A phenylalanine projects from a strand of the target, a DUF4304 domain-containing protein from Clostridia, and gives the binding site an aromatic ring among valine, leucine, isoleucine and methionine side chains. The site also takes in a histidine-bearing loop and several charged residues.

Target sequence: MSFNRIDSVKGDSIEILLRQLGAAKIQKVHGNLYFIKFILDNDFEVMYTYNINAKNKYFLQRIEPYPIPHGTFSNEVKIVDFIKKDIAKFKQGIKSKHFNDFLEATEQANKFVRLLDDFYLNYHVEEDSLVSDSLGQINTAIENLNKRLESIINHSKKID

Starting binder sequence: SEEILQEILSSFRDILSDAKTESSIYALYGVMFNQLKENGFKEGSPAFDKLYDIAKEIAKEKGISFNAR

Predicted complex (target, then binder):
């Protein structure tokens, strides 16, 4: 795969646009992987990774403040536009007094998923045990949390 | 090659210095795991052990739990 010849012009274009958006740090890792960091008000950091595969597809993932895979994009304009919109949402979000509560909730939710993964894949669950009953209760609690959040969304105004 | 491996591992250390949460370390570990695969290193080789050791070392320095194995 010819990584230097194919991607150099597109890589330069994306980097220039991200710098214009205010990226504080852009770091290239060997191959076609990039890390981008934005520093917003109050030293709030938003960090992304993207890579460019052999078919000129851009895979984008946010890392900070909480990880979200965003999938693949077919061209540099779309990936830069997504980041621009995402950064604008964070610029607005950090003005809310509830934003830190939201961030804490996202980290706890991610930790919970990691705990479920670790338990279900690495430990034995005895049938008809206190443990199996507790797992059922956990599932019900998650379902109720989802319903509560859906209710809050349904009774809230959407940001333009 | 060993030179490419050391470049990737060095970059991983730099990038991990910016991570603030357990979730971010897990995500970055996954990204760099795939980067090793994309550069021809085989899963189960010493390269992947070194990647894991770096993540665990940096997480410990930050007081963050990390156990992807």
């Amino acid at each position: 795969m010819s990584f230097n010849r194919i991607d150099s012009v597109k890589g330069d274009s994306i980097e220039i646009l991200l710098r214009q958006l205010g990226a504080a740090k852009i770091q290239k890792v060997h191959g076609n992987l990039y890390f981008i960091k934005f520093i917003l008000d109050n030293d709030f950091e938003v960090m992304y990774t993207y890579n460019i595969n052999a078919k000129n597809k851009y895979f984008l993932q946010r890392i900070e403040p909480y990880p979200i895979p965003h999938g693949t994009f077919s061209n540099e304009v779309k990936i830069v536009d997504f980041i621009k919109k995402d950064i604008a949402k964070f610029k607005q979000g950090i003005k809310s007094k509830h934003f830190n509560d939201f961030l804490e909730a996202t980290e706890q939710a991610n930790k919970f998923v990691r705990l479920l993964d670790d338990f279900y894949l690495n430990y034995h669950v005895e049938e008809d045990s206190l443990v199996s009953d507790s797992l059922g209760q956990i599932n019900t609690a998650i379902e109720n949390l989802n319903k509560r959040l859906e209710s809050i969304i349904n009774h809230s105004k959407k940001i333009d | 090659s060993e030179e490419i491996l050391q470049e990737i591992l060095s970059s991983f250390r730099d990038i991990l210095s910016d991570a603030k949460t357990e979730s971010s370390i897990y995500a970055l570990y996954g990204v760099m795991f795939n980067q090793l695969k994309e550069n021809g290193f085989k899963e189960g080789s010493p390269a992947f052990d070194k990647l894991y050791d770096i993540a665990k070392e940096i997480a410990k320095e930050k007081g963050i739990s990390f156990n992807a194995r």

The binder is a 69-residue miniprotein that meets the site with its first two helices and the loop between them. All structures and binding effects described here are computed, and only experiments could confirm them.

## Candidate 1: positions 15 and 21

Two binder mutations come together, isoleucine 15 to leucine and threonine 21 to arginine. Ile15, in the first helix, rests against the target's Gln27 and Phe35, while Thr21, in the loop, touches target Glu107.

The predicted effect is neutral, and the starting design remains the current lead. Leu15 additionally reaches target Met47, and Arg21 forms a salt bridge with target Glu107 and hydrogen bonds nearby. Losses elsewhere, including the salt bridge from binder Asp18 to target Lys25, may cancel these gains.

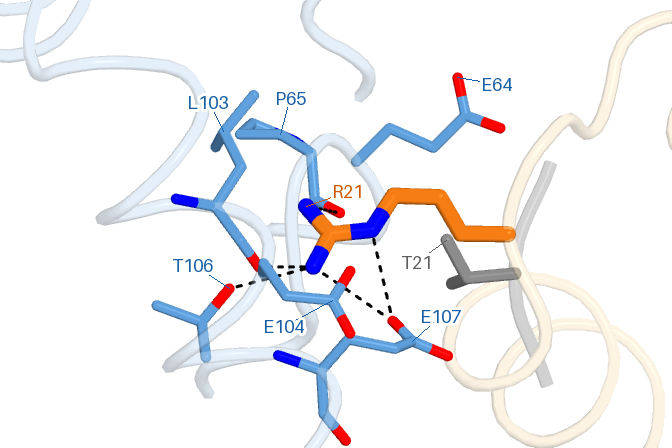
Threonine 21 to arginine, with the old side chain in gray, the new one in orange and target residues, including Pro65, Leu103, Thr106 and Glu107, in blue. Dashes in these pictures mark polar contacts in a single prediction; only those that persist from model to model count as bonds in the text.

## Candidate 2: position 20

The mutation is lysine 20 to histidine, in the binder's loop. The lysine forms a salt bridge with target Glu45 and lies against target Glu64, to which its backbone hydrogen-bonds.

This candidate ranks better and becomes the current lead. His20 keeps the Glu64 contacts and replaces the salt bridge with a hydrogen bond to Glu45. A compact polar ring may suit this acidic pair because it gives up less flexibility than lysine does.

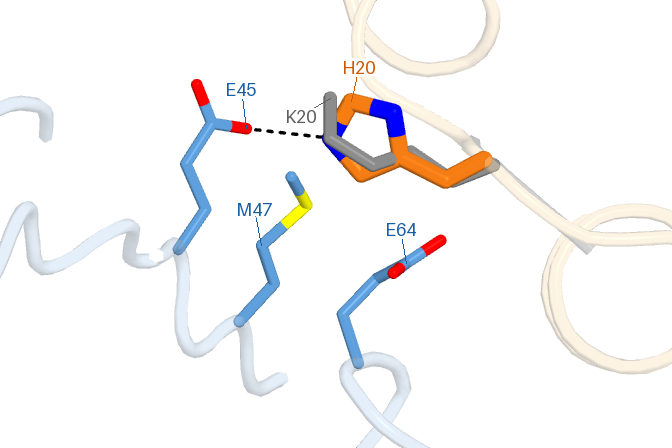
Lysine 20 to histidine, beside target Glu45, Met47 and Glu64.

## Candidate 3: position 8

Isoleucine 8 to phenylalanine enlarges a first-helix residue that only grazes target His30.

The ranking hardly moves, and the mutation is not kept. The ring reaches the target's Phe3 and Val29, and binder Ile4 and Leu36 also meet Phe3. The contacts do not explain why this added packing brings no benefit.

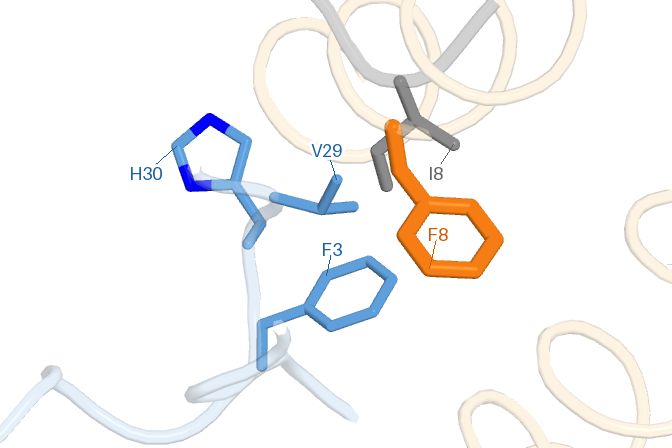
Isoleucine 8 to phenylalanine, with target Phe3, Val29 and His30.

## Candidate 4: positions 32 and 39

The binder's second helix receives methionine 32 to isoleucine and asparagine 39 to threonine. Met32 leans on target Val29, and Asn39 is just within reach of target His30.

By the model, binding is about as likely as before, so the current lead stands. Both new side chains make only marginal contact, Ile32 with target Val29 and Leu33, and Thr39 with His30. Binder Ser11 gains a hydrogen bond to the Val29 backbone, perhaps offsetting the lighter packing.

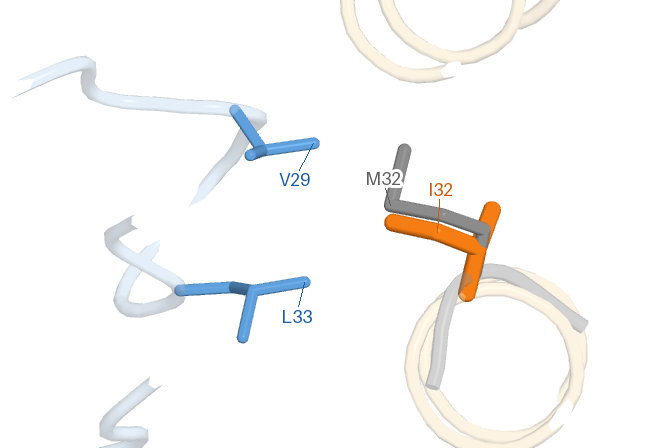
Methionine 32 to isoleucine, near target Val29 and Leu33.

## Candidate 5: position 28

Leucine 28 to glycine removes a second-helix side chain that sits against target Ile63.

The predicted effect is strongly negative. Gly28 scarcely reaches Ile63, and binder Ser24 loses its packing against target Glu64. Glycine probably leaves a gap over this nonpolar surface, and its flexible backbone may also destabilize the helix.

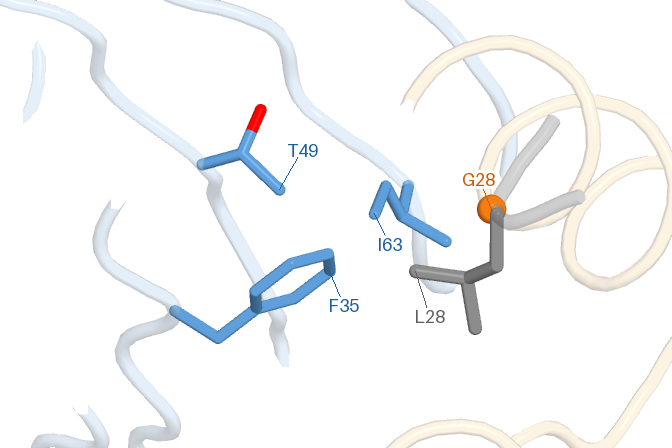
Leucine 28 to glycine, facing target Phe35, Thr49 and Ile63.

## Candidate 6: position 24

Early in the second helix, the mutation is serine 24 to arginine. The serine hydrogen-bonds to target Glu64 and to the backbone of target Ile63.

The candidate ranks worse. Arg24 lies along the target's Glu64 and Pro67 without those hydrogen bonds, and binder Asp18 loses its salt bridge to target Lys25 and its packing against target Lys37 and Met47. Although its charge complements glutamate, arginine seems too large to take over the role of a small hydroxyl group.

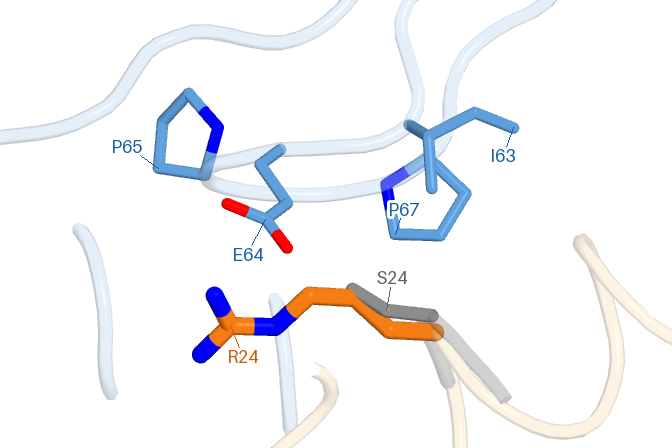
Serine 24 to arginine, with target Ile63, Glu64, Pro65 and Pro67.

## Candidate 7: positions 11 and 26

Serine 11 to methionine in the first helix is paired with tyrosine 26 to phenylalanine in the second. Ser11 touches target Val29, and Tyr26 lies against target Arg114.

The model finds this candidate far less likely to bind. Yet both contacts persist, Met11 adds target Gln27, and binder Asp14 gains a salt bridge with target Lys25. These contacts do not account for the drop, which could stem from the bulk at 11, the missing hydroxyl at 26 or both.

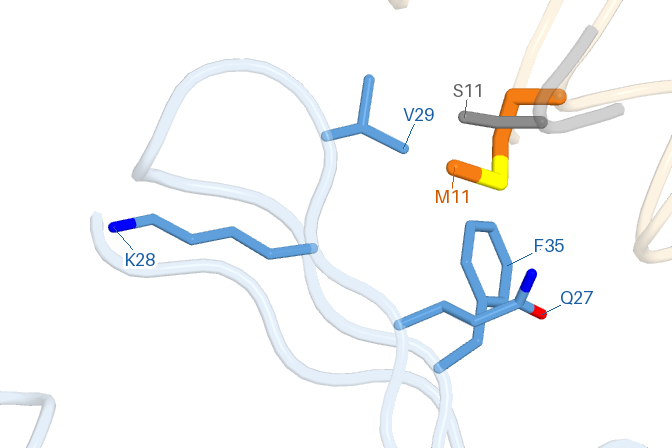
Serine 11 to methionine, near target Gln27, Lys28, Val29 and Phe35.

## Candidate 8: position 15

Isoleucine 15 to tyrosine places an aromatic ring where the current lead's first helix meets target Phe35.

The result ranks far worse. Tyr15 contacts the target's Gln27 and Phe35, but packing is lost between binder Asp18 and target Lys37, and between binder Met32 and target Val29. The large ring plausibly wedges neighbouring parts of the interface apart.

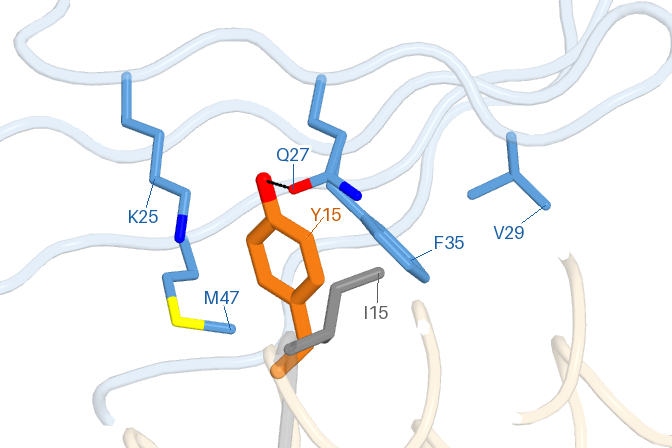
Isoleucine 15 to tyrosine, among target Lys25, Gln27, Val29, Phe35 and Met47.

## Candidate 9: position 35

In the binder's second helix, the mutation is glutamine 35 to isoleucine. The glutamine hydrogen-bonds to the backbone of target His30 and rests on target Leu33.

Here the predicted effect is negative. Ile35 still touches Leu33, but a hydrocarbon side chain cannot supply the hydrogen bond. That loss is the likely cause, even though binder Asn39 picks up a hydrogen bond to His30.

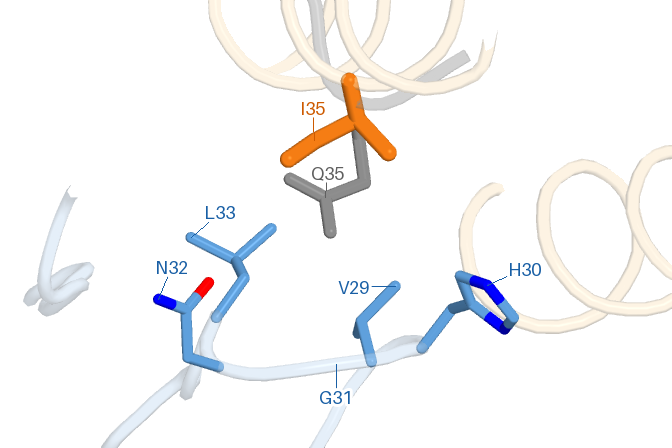
Glutamine 35 to isoleucine, beside target His30, Gly31 and Leu33.

## Candidate 10: position 7

Glutamate 7 to asparagine shortens and neutralizes a first-helix residue that hydrogen-bonds to target His30.

The candidate ranks about level with the current lead and is not carried forward. Asn7 settles against His30 and bonds to its backbone. One polar contact apparently substitutes for another, with no need for a negative charge.

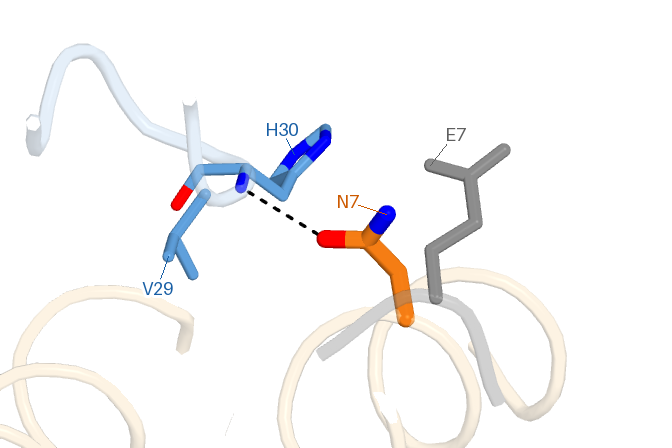
Glutamate 7 to asparagine, with target Val29 and His30.

## Candidate 11: position 15

Isoleucine 15 to serine puts a small polar group at the binder's contact with target Phe35.

Binding becomes less likely, by the model. Ser15 still touches the ring, and binder Met32 now does too, but serine probably buries less nonpolar surface than isoleucine. Taken with the leucine and tyrosine variants, this suggests a preference for a medium-sized aliphatic side chain.

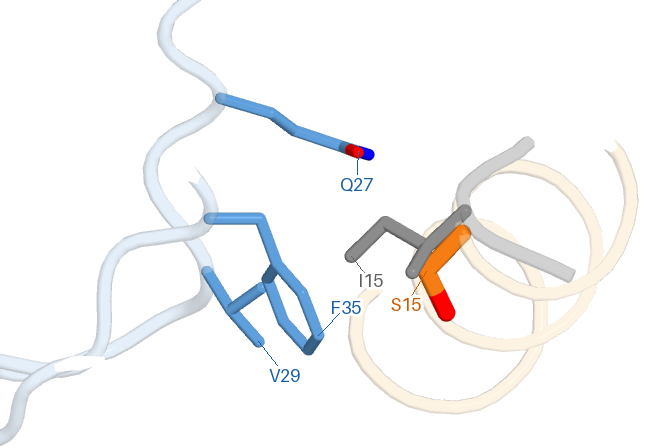
Isoleucine 15 to serine, facing target Gln27, Val29 and Phe35.

## Candidate 12: positions 21 and 24

This candidate combines threonine 21 to histidine with serine 24 to isoleucine. Thr21 touches target Glu107, while Ser24 hydrogen-bonds to the target's Glu64 and Ile63 backbone.

The pair ranks worse. His21 stays against Glu107 and Ile24 against Glu64, but the serine's hydrogen bonds vanish and binder Asp18 loses the same contacts as it does with Arg24. The resemblance points to bulk at position 24, although neither mutation is tested alone.

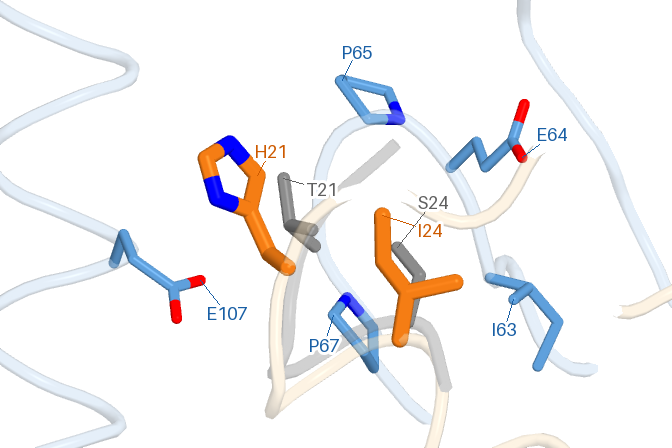
Serine 24 to isoleucine and threonine 21 to histidine, with target Ile63, Glu64, Pro67 and Glu107.

## Candidate 13: position 32

Methionine 32 to isoleucine now appears alone, replacing the side chain that leans on target Val29 while binder Asn39 stays in place.

The predicted effect is positive, and this becomes the current lead, carrying His20 and Ile32. The isoleucine only brushes target Val29 and Leu33, but binder Ser11 hydrogen-bonds to the Val29 backbone and Asn39 to target His30. The benefit may therefore be indirect, and the absence of the Asn39 bond could explain the neutral result in candidate 4.

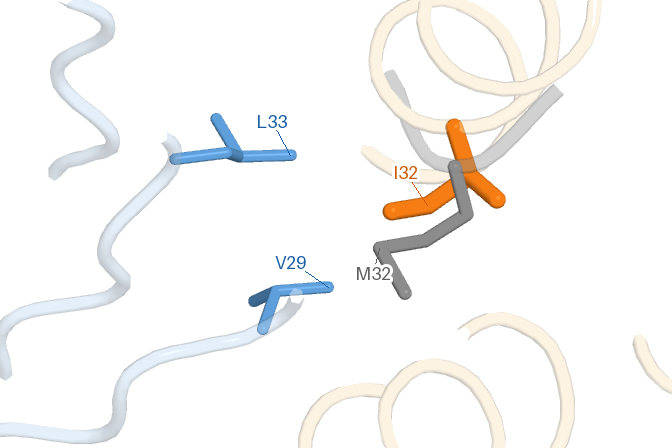
Methionine 32 to isoleucine, beside target Val29 and Leu33.

## Candidate 14: position 35

Glutamine 35 to arginine lengthens and charges the binder residue that touches target Leu33 and bonds to the backbone of target His30.

By the model, this candidate is far less likely to bind. Arg35 preserves those contacts and adds a hydrogen bond to target Asn51, while binder Ser11 and Asn39 lose their bonds to the target. Its length or charge may disturb the fit at this loop, though the contacts explain the size of the drop poorly.

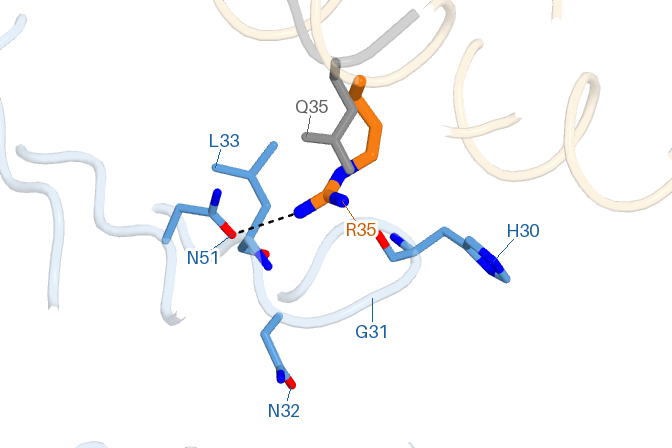
Glutamine 35 to arginine, with target His30, Gly31, Leu33 and Asn51.

## Candidate 15: position 20

Histidine 20 to phenylalanine exchanges one ring for another in the binder's loop. In the current lead, His20 lies against the target's Glu45 and Glu64 and hydrogen-bonds to Glu64 through both side chain and backbone.

The exchange ranks worse. Phe20 retains the packing and backbone bond with Glu64, but loses the side-chain bond and the Glu45 contact. A ring alone seems insufficient, presumably because these carboxylates favor a hydrogen-bond donor.

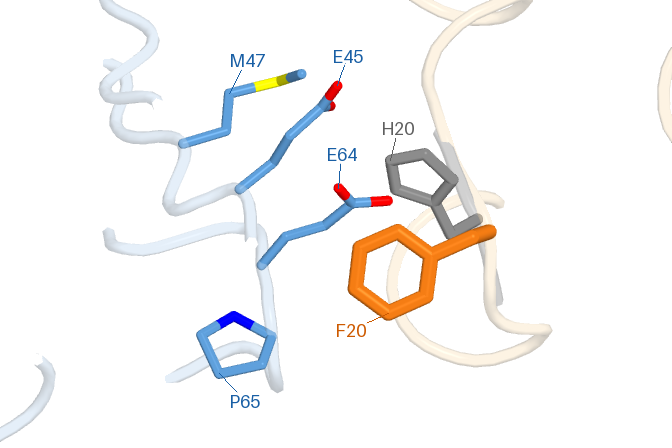
Histidine 20 to phenylalanine, near target Glu45, Met47, Glu64 and Pro65.

## Candidate 16: positions 32 and 35

Isoleucine 32 to phenylalanine and glutamine 35 to histidine alter adjacent turns of the second helix. Ile32 is in faint contact with target Val29 and Leu33, while Gln35 touches Leu33 and bonds to the backbone of target His30.

The predicted effect is strongly positive, and both mutations are kept. Phe32 fits against Val29 and Leu33, and His35 preserves the glutamine's contacts while adding target Gly31. Binder Ser11 and Asn39 again lose their hydrogen bonds, so those appear dispensable. Fuller packing around the target's loop is a likely reason for the gain, but neither mutation can be credited separately.

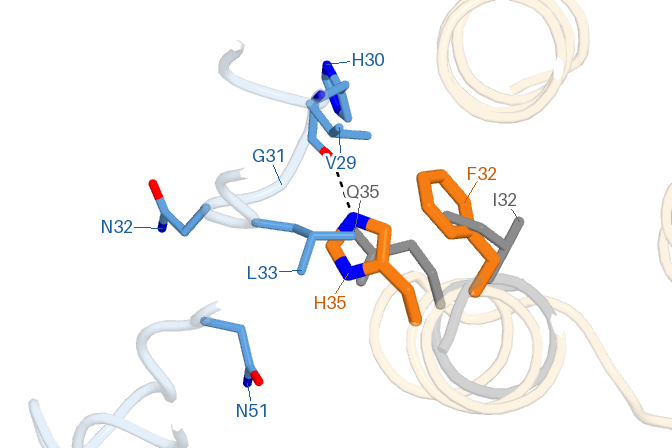
Glutamine 35 to histidine and isoleucine 32 to phenylalanine, with target Val29, His30, Gly31 and Leu33.

## What the target favors

Candidate 16 is the best design overall. It ranks far better than the start and has a confidently predicted interface. Its net mutations are lysine 20 to histidine, methionine 32 to phenylalanine and glutamine 35 to histidine.

Final binder sequence: SEEILQEILSSFRDILSDAHTESSIYALYGVFFNHLKENGFKEGSPAFDKLYDIAKEIAKEKGISFNAR

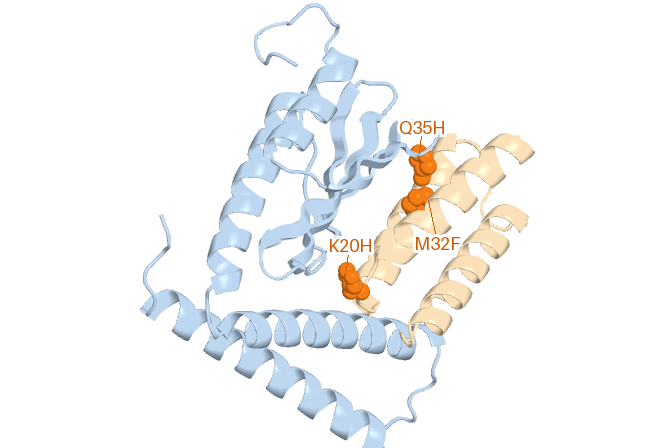
The whole final complex, with the target in pale blue, the binder in pale orange and the binder's changed side chains, His20, Phe32 and His35, as orange spheres.

The predictions favor a binder that covers the target's strands with well-sized nonpolar side chains: isoleucine or perhaps leucine at 15 against target Phe35, and leucine at 28 against target Ile63. At the target's Val29 to Leu33 segment, they favor phenylalanine at 32 together with histidine at 35, which keeps the hydrogen bond to the His30 backbone.

Near the target's Glu45 and Glu64, the model prefers compact hydrogen-bonding residues, histidine at 20 and serine at 24. Binder Asp18 pairs with target Lys25 and Lys37, and binder Glu22 and Ser23 engage target Glu107 and Arg114, although no candidate tests these positions. Positions 7 and 8 tolerate the substitutions tried.

The predictions disfavor glycine at 28, tyrosine or serine at 15, phenylalanine at 20, bulky residues at 24, isoleucine or arginine at 35, and methionine at 11 combined with phenylalanine at 26. Extra contacts alone do not reliably improve predicted binding, which tends to reward side chains that match both the space and the polarity of the surface they meet.